# Antibody substitutions at the surface of a Snodgrassella DUF551 protein

The site on this DUF551 domain-containing protein from Snodgrassella posed a problem of mixed chemistry. Aliphatic and aromatic side chains lay among charged and polar groups, and an antibody covering such a surface must compensate for the water it strips from those groups. All structures and binding outcomes here were computed, not measured.

Target sequence: MNNFLNWYSVAKDGLPRKDCMCLTIAKYKQVVGYITMIEKTWYNKGAKRWEDASDLDENYFISRDRKVNYFVTHYIPISEIPIPE

Starting antibody Fv: VH: EVQLVESGGGLVQPGGSLRLSCAASGFTYSNYADHWVRQAPGKGLEWVAYIYTKEGSTSYADSVKGRFTISADTSKNTAYLQMNSLRAEDTAVYYCAREVYIETGFFETNTFYWGQGTLVTVSS VL: DIQMTQSPSSLSASVGDRVTITCRASQSINYLLAWYQQKPGKAPKLLIYSAIFLQSGVPSRFSGSRSGTDFTLTISSLQPEDFATYYCQQLNVNPPFTFGQGTKVEIK

Here is the predicted structure of the unmutated complex.
């Protein structure tokens, strides 16, 4: 049997309360409409900003501008995801 | 059953003009953009232009700016590529591709439908 | 403009082999990349959208992955019908929406 992940809703639960790595459900603007992504994303609490964690080759984060081309709808901190033994 | 059919290709001398058409049928989505993509013989794919009539936006690759004009007639469900001042390097199969926004289900997606292409040959 | 560097330009492999093809973007494109298969005389066919999601009707032996600006298409067990040329295309918000130069996959 499957367990459901306990997703937080940005609209209902607000943004994360600290810096954390999350699995996110996000929308990206295309020429036409949006596409949905599930991806690993860093939340920068001080900046109130999601950052692209998959660009870590040099341990740098790239900030994402939320208001035009990208927004997160749901997240779950990686620390809250059960790790298999 | 969706379909895109390109037409208007042919042989033309350098400096000449052609107008390509992309006739769409069977599409029920109103939120779309039409693209042109070309492929020179034996070469890779090159994006050429798009038109998104809902926002009144167009864009062109640098290689065709000022020479090519994309337009659409939404009442005929047809996109056009007016190609002026043609050069030998414009020789290619020209594909139209329709980018469609799919609003059903939990995960919104975009997809592309492709025509079979029309050959443009620019030669003396 | 964003350049897509695709490698290798060609490869030969046997049926059943694991095949990998890579594209590198010249700047961040997040996950906004598509993979296409093209057979001679035919239009491109979408395999993978948003770098990692399999298009409907595409066999599960195809998969995509991302590490930073490096993107990989994998065919886990090459089949005879997979003989084709493969292209990546970046679909970042701002045009031009550039393609990699292609990878021709030949069956030994």

The prefixes H: and L: mark the binder's heavy and light chains, and unprefixed residues belong to the target. Numbering is sequential along each chain. Each design was made from the running best, initially the starting Fv, which had no reliably predicted binding orientation.

## CDR-H3 and the light-chain loops

Design 1 introduced H:E108W and L:F53V; predicted affinity decreased relative to the running best. CDR-H3 exchanged an acid for a bulky indole, and CDR-L2 lost an aromatic ring. Neither complex was modelled reliably enough for contacts to explain the decline, and the substitutions were dropped.

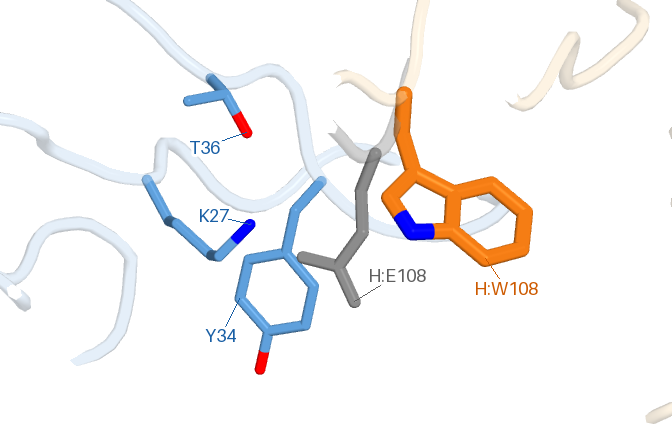
H:E108W is shown with the old side chain in gray, the new one in orange, and target residues Lys27, Tyr34 and Thr36 in blue. Only one of the repeated predictions is pictured each time, with dashes for its possible hydrogen bonds; a bond that most other predictions lack is treated as absent in the text.

In design 2, H:E99M, H:E108P and L:N30I left the Fv about an equally good predicted binder. Removing acidic groups from CDR-H3 and an amide from CDR-L1 made both loops less polar, but their placement on the target remained uncertain. The starting Fv was retained.

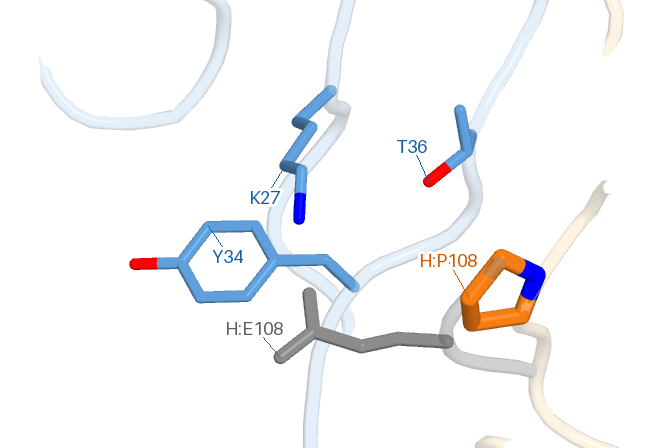
H:E108P is shown with target residues Lys27, Tyr34 and Thr36.

Following L:N30D, L:Y31D and L:F53L in design 3, computed affinity fell below that of the running best. These substitutions put adjacent carboxylates in CDR-L1 and a leucine in CDR-L2. Repulsion from the target's acidic residues was conceivable, but no dependable structure supported that inference. None was kept.

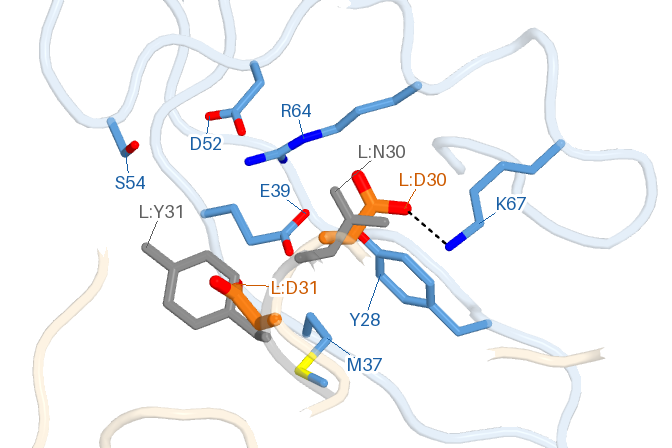
L:Y31D and L:N30D are shown with target residues including Tyr28, Met37, Glu39 and Asp52.

Design 4 carried H:T109S, L:S28K and L:Y31F; modelled affinity roughly matched the running best. Contacts could now be assigned: L:Lys28 formed a salt bridge with Asp52, L:Phe31 rested against Met37, and H:Ser109 grazed Tyr34 and Ile35. These plausible pairings brought no clear advantage, so the starting Fv remained the running best.

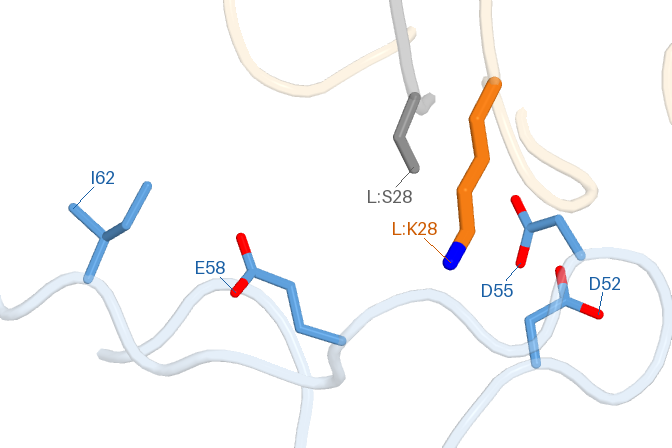
L:S28K is shown with target residues Asp52, Asp55, Glu58 and Ile62.

In design 5, H:F107K, H:N110D and L:N30I made the Fv a weaker predicted binder. CDR-H3 acquired a positive and a negative charge, both generally costly to bury without partners. With no reliable placement before or after, the cause stayed unresolved, and the design was set aside.

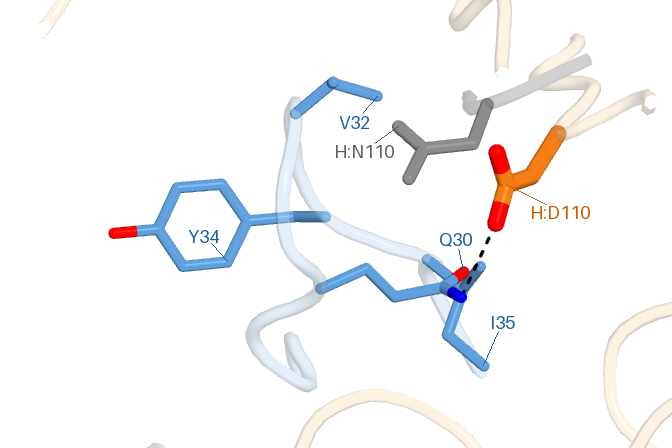
H:N110D is shown with target residues Gln30, Val32, Tyr34 and Ile35.

After H:Y101S, H:F106N and H:E108S in design 6, predicted affinity rose above that of the running best. CDR-H3, previously unplaced, now lay against the target's strands. H:Ser108 hydrogen-bonded to the Tyr34 backbone and engaged Thr36 through both its side chain and its backbone. H:Asn106 made backbone hydrogen bonds to Lys27 and Thr36, while H:Ser101 lightly touched Val32.

Smaller polar side chains probably let the loop approach closely enough for its backbone to bond, although no single substitution could be credited. All three were carried forward.

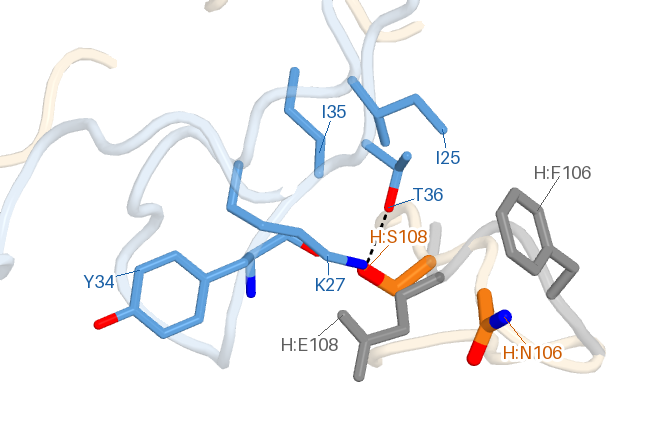
H:E108S and H:F106N are shown with target residues Ile25, Lys27, Tyr34, Ile35 and Thr36.

## Around Tyr28 and the Gln30–Gly33 loop

Design 7 added H:N110H, L:N30Y and L:L32A; computed affinity increased relative to the running best. Whereas L:Asn30 had contacted only Tyr28, L:Tyr30 lay against Tyr28, Met37, Glu39 and Tyr70 and hydrogen-bonded to Glu39. Tyrosine appeared to suit this patch by offering a ring to the nonpolar groups and a hydroxyl to the acid.

L:Ala32 gave up the leucine's packing against Ile35, which L:Ser50 now contacted, and L:Asn92 gained a hydrogen bond to Tyr28. H:His110 stayed against Gln30 but lacked the asparagine's bond to the Val32 backbone. The bond between the H:Ser108 and Thr36 backbones and the salt bridge from L:Arg66 to Asp52 were also lost. The gains apparently outweighed these losses, and this design became the running best.

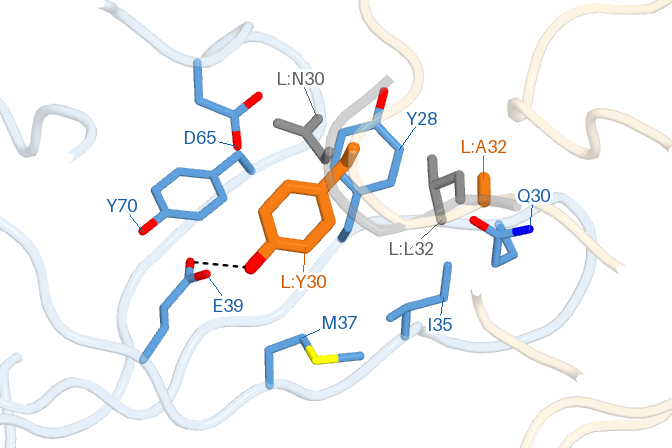
L:N30Y and L:L32A are shown with target residues including Tyr28, Ile35, Met37, Glu39 and Tyr70.

In design 8, H:Y52H and H:E99H left the Fv a stronger predicted binder. H:His52 kept the tyrosine's contact with Val31 but not with Val32, and H:His99 sat against Val32 as the glutamate had. Removing a carboxylate from beside a valine may have lowered the cost of excluding water.

Elsewhere, H:His110 gained a hydrogen bond to the Tyr34 backbone, L:Tyr30 reached Ile35, and L:Arg66 regained Asp52, while H:Phe107 lost contact with Ile38. The benefit could therefore have been partly indirect. Both histidines were carried forward.

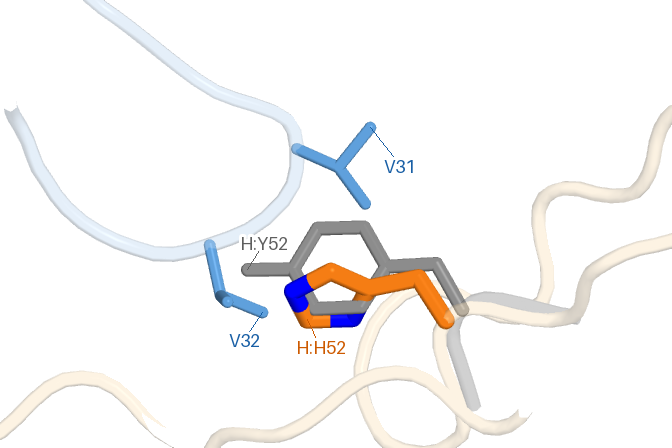
H:Y52H is shown with target residues Val31 and Val32, with the old binder laid onto the new pose.

Following H:N106F, L:Y30I and L:A32G in design 9, modelled affinity decreased from the running best. L:Ile30 retained only the Tyr28 contact and could not hydrogen-bond to Glu39, while L:Gly32 lost even the alanine's marginal contacts. H:Phe106 made backbone bonds to Lys27 and Thr36 and reached His74, but hydrogen bonds from H:Ser108 to Thr36, L:Leu91 to Gln30 and L:Asn92 to Tyr28 disappeared. New contacts from L:Tyr31 to Tyr28 and Glu39, and from L:Ser50 to Gln30, seemingly fell short of compensating. The design was not kept.

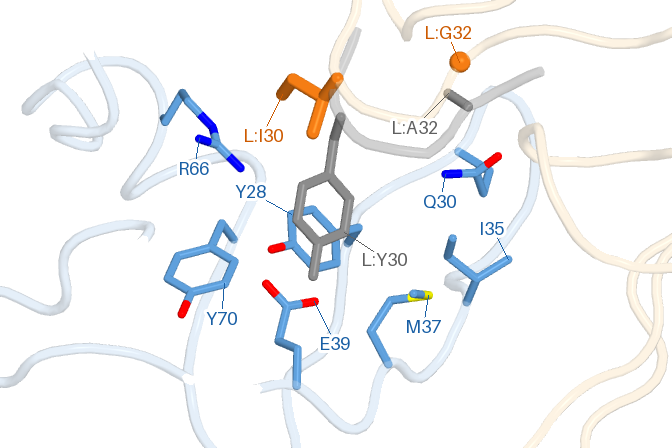
L:Y30I and L:A32G are shown with target residues including Tyr28, Gln30, Ile35, Glu39 and Tyr70.

Design 10 introduced H:V100K and L:F97I; predicted affinity decreased sharply relative to the running best. Beforehand, H:Val100 had grazed Val32 and L:Phe97 had packed against Val31. Afterwards, the Fv could no longer be placed with confidence. A charge near the valines, the loss of the ring, or both may have been responsible, and neither substitution was retained.

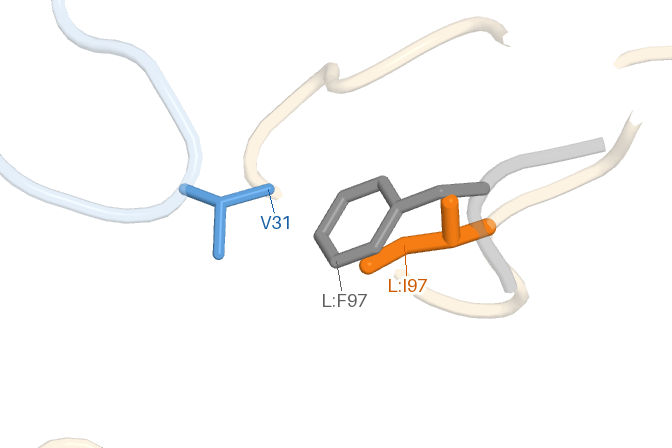
L:F97I is shown with target residue Val31.

## The strands at Lys27 and Thr36 and their neighbours

In design 11, H:N106D, L:S50T and L:F53M yielded a weaker predicted binder. H:Asp106 lost the backbone bond to Lys27 and only brushed Thr36, to which H:Ser108 also lost a hydrogen bond. L:Thr50 preserved the Ile35 contact, but neither L:Met53 nor L:Ile52 held Met37, and L:Arg66 separated from Asp52. The decline could have arisen in either chain, and design 8 remained the running best.

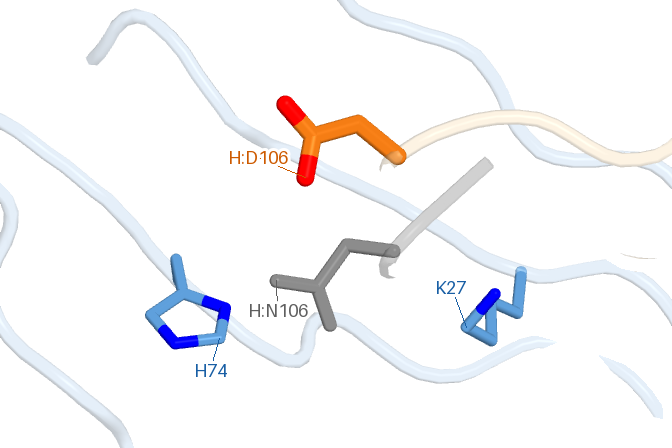
H:N106D is shown with target residues Lys27 and His74.

After H:N106Y, L:S28F and L:L91T in design 12, computed affinity was lower than that of the running best. H:Tyr106 spread across Ile25, Lys27, Thr36 and His74, exchanging the backbone bond to Lys27 for bonds to Thr36 and His74. L:Phe28 reached the target's Tyr28 and Arg66, whereas the serine had only skimmed Asp57.

However, L:Thr91 lost the leucine's backbone bond to Gln30. Hydrogen bonds from H:Ser108 to Thr36 and L:Asn92 to Asp65 also broke, as did the salt bridge from L:Arg66 to Asp55. The added contacts apparently did not repay these polar losses, and the design was dropped.

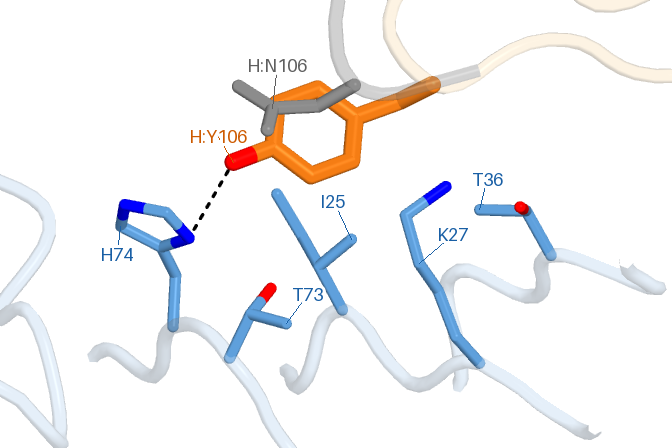
H:N106Y is shown with target residues Ile25, Lys27, Thr36, Thr73 and His74.

## The surface from Val31 to Glu39

Design 13 carried H:Y50F, L:F53N and L:F97E; modelled affinity fell far below the running best. H:Phe50 met Val31 as the tyrosine had, but L:Glu97 scarcely reached that valine, and L:Asn53 lost Met37. In CDR-L3, L:Asn92 lost its bond to Asp65, and L:Val93 traded Tyr28 and Asp65 for Gln30. Replacing rings with polar groups opposite nonpolar side chains was a likely cause, though it was not isolated. The substitutions were discarded.

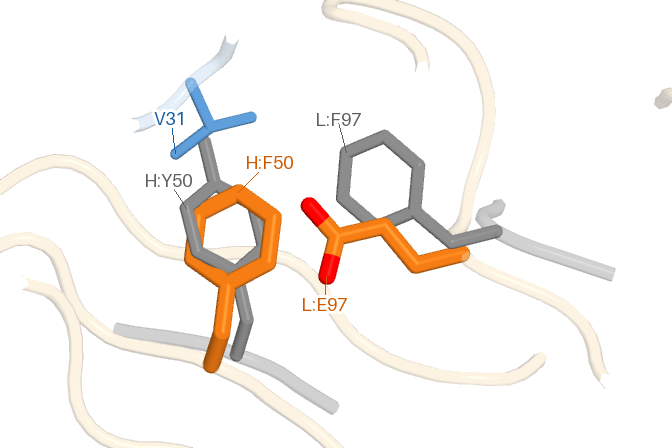
H:Y50F and L:F97E are shown with target residue Val31.

In design 14, H:S101L, H:F107Q and L:Y30G left the Fv a much weaker predicted binder. L:Gly30 surrendered the tyrosine's broad packing and its bond to Glu39, H:Gln107 lost the ring's contact with Thr36, and H:Leu101 met Val32 less closely than serine had. The Fv shifted, breaking hydrogen bonds from H:Asn106 to Lys27 and from H:Ser108 to Tyr34 and Thr36. L:Tyr31 again picked up Tyr28 and Glu39, which seemed insufficient to offset losses in both chains. The running best was unchanged.

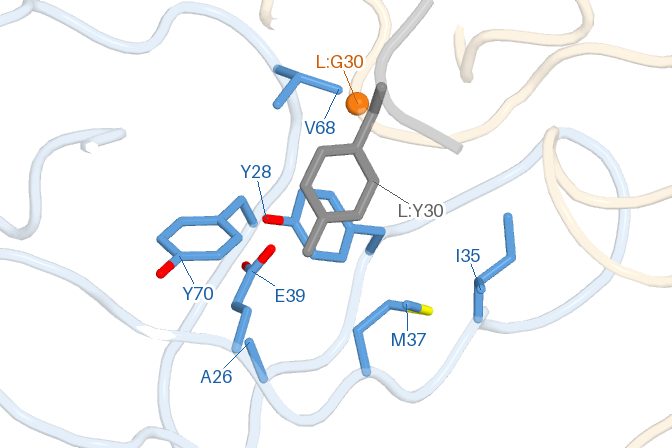
L:Y30G is shown with target residues including Tyr28, Ile35, Glu39, Val68 and Tyr70.

Following H:H110L and L:I52K in design 15, predicted affinity dropped steeply from the running best. H:Leu110 lay against Gln30 and Ile35, but its hydrocarbon side chain could not reproduce the histidine's bonds to Gln30 and the Tyr34 backbone. L:Lys52 gave up close packing with Met37 and formed no salt bridge with nearby Glu39. L:Tyr30 and L:Tyr31 also lost their packing against Ile35. Either substitution may have mismatched its surroundings, and neither was kept.

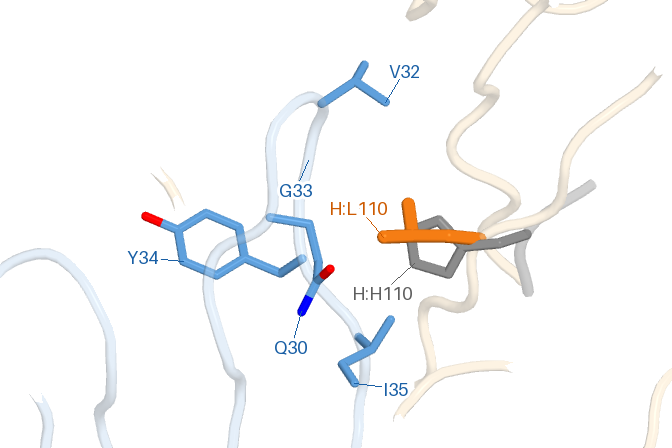
H:H110L is shown with target residues Gln30, Val32, Gly33, Tyr34 and Ile35.

Design 16 introduced H:H99T, H:N106L and L:N92T; computed affinity decreased greatly relative to the running best. H:Thr99 contacted Val31 as well as Val32, and H:Leu106 made its backbone bond to Thr36 instead of Lys27. L:Thr92 lost the asparagine's hydrogen bonds to Tyr28 and Asp65, and neighbouring L:Val93 parted from the same residues. The shorter, branched threonine may have been unable to bridge them as the amide had, although the heavy-chain substitutions could also have contributed. This design was set aside.

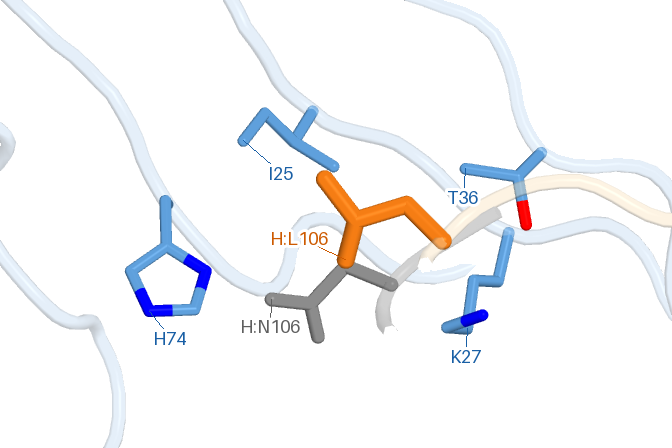
H:N106L is shown with target residues Ile25, Lys27, Thr36 and His74.

## The interface as a whole

Design 8 was the best overall, combining H:Y52H, H:E99H, H:Y101S, H:F106N, H:E108S, H:N110H, L:N30Y and L:L32A. It was predicted to bind far better than the starting Fv, and its interface was modelled with moderate confidence.

Final Fv: VH: EVQLVESGGGLVQPGGSLRLSCAASGFTYSNYADHWVRQAPGKGLEWVAYIHTKEGSTSYADSVKGRFTISADTSKNTAYLQMNSLRAEDTAVYYCARHVSIETGNFSTHTFYWGQGTLVTVSS VL: DIQMTQSPSSLSASVGDRVTITCRASQSIYYALAWYQQKPGKAPKLLIYSAIFLQSGVPSRFSGSRSGTDFTLTISSLQPEDFATYYCQQLNVNPPFTFGQGTKVEIK

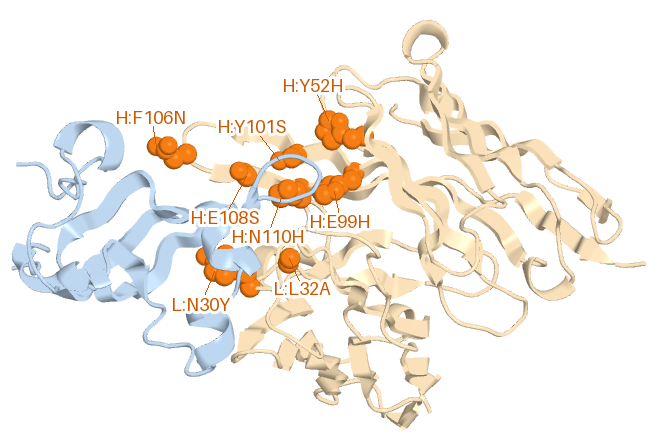
The final complex is shown with the target in pale blue, the binder in pale orange, and side chains that differ from the start as orange spheres.

Along the target's strands, the predictions favored a hydrogen-bonding CDR-H3: compact, neutral H:Asn106 at Lys27, small H:Ser108 at Tyr34 and Thr36, and polar H:His110 at Gln30 and Tyr34. Around the valine loop they favored rings, with H:Tyr50, H:His52 and L:Phe97 against Val31 and H:His99 against Val32.

In the rest of the light chain, they favored a hydroxyl-bearing aromatic, L:Tyr30, spanning Tyr28, Ile35, Glu39 and Tyr70, and nonpolar cover for Met37 from L:Tyr31, L:Ile52 and L:Phe53. The amide of L:Asn92 linked Tyr28 and Asp65, and the positive framework residue L:Arg66 paired with Asp52 and Asp55.

Because substitutions always came in groups, each positional preference remained an inference. Within that limit, the predictions argued against charged or amide groups in place of the nonpolar residues facing Val31, Val32 and Met37, against shrinking L:Tyr30, and against gaining packing at the expense of existing hydrogen bonds.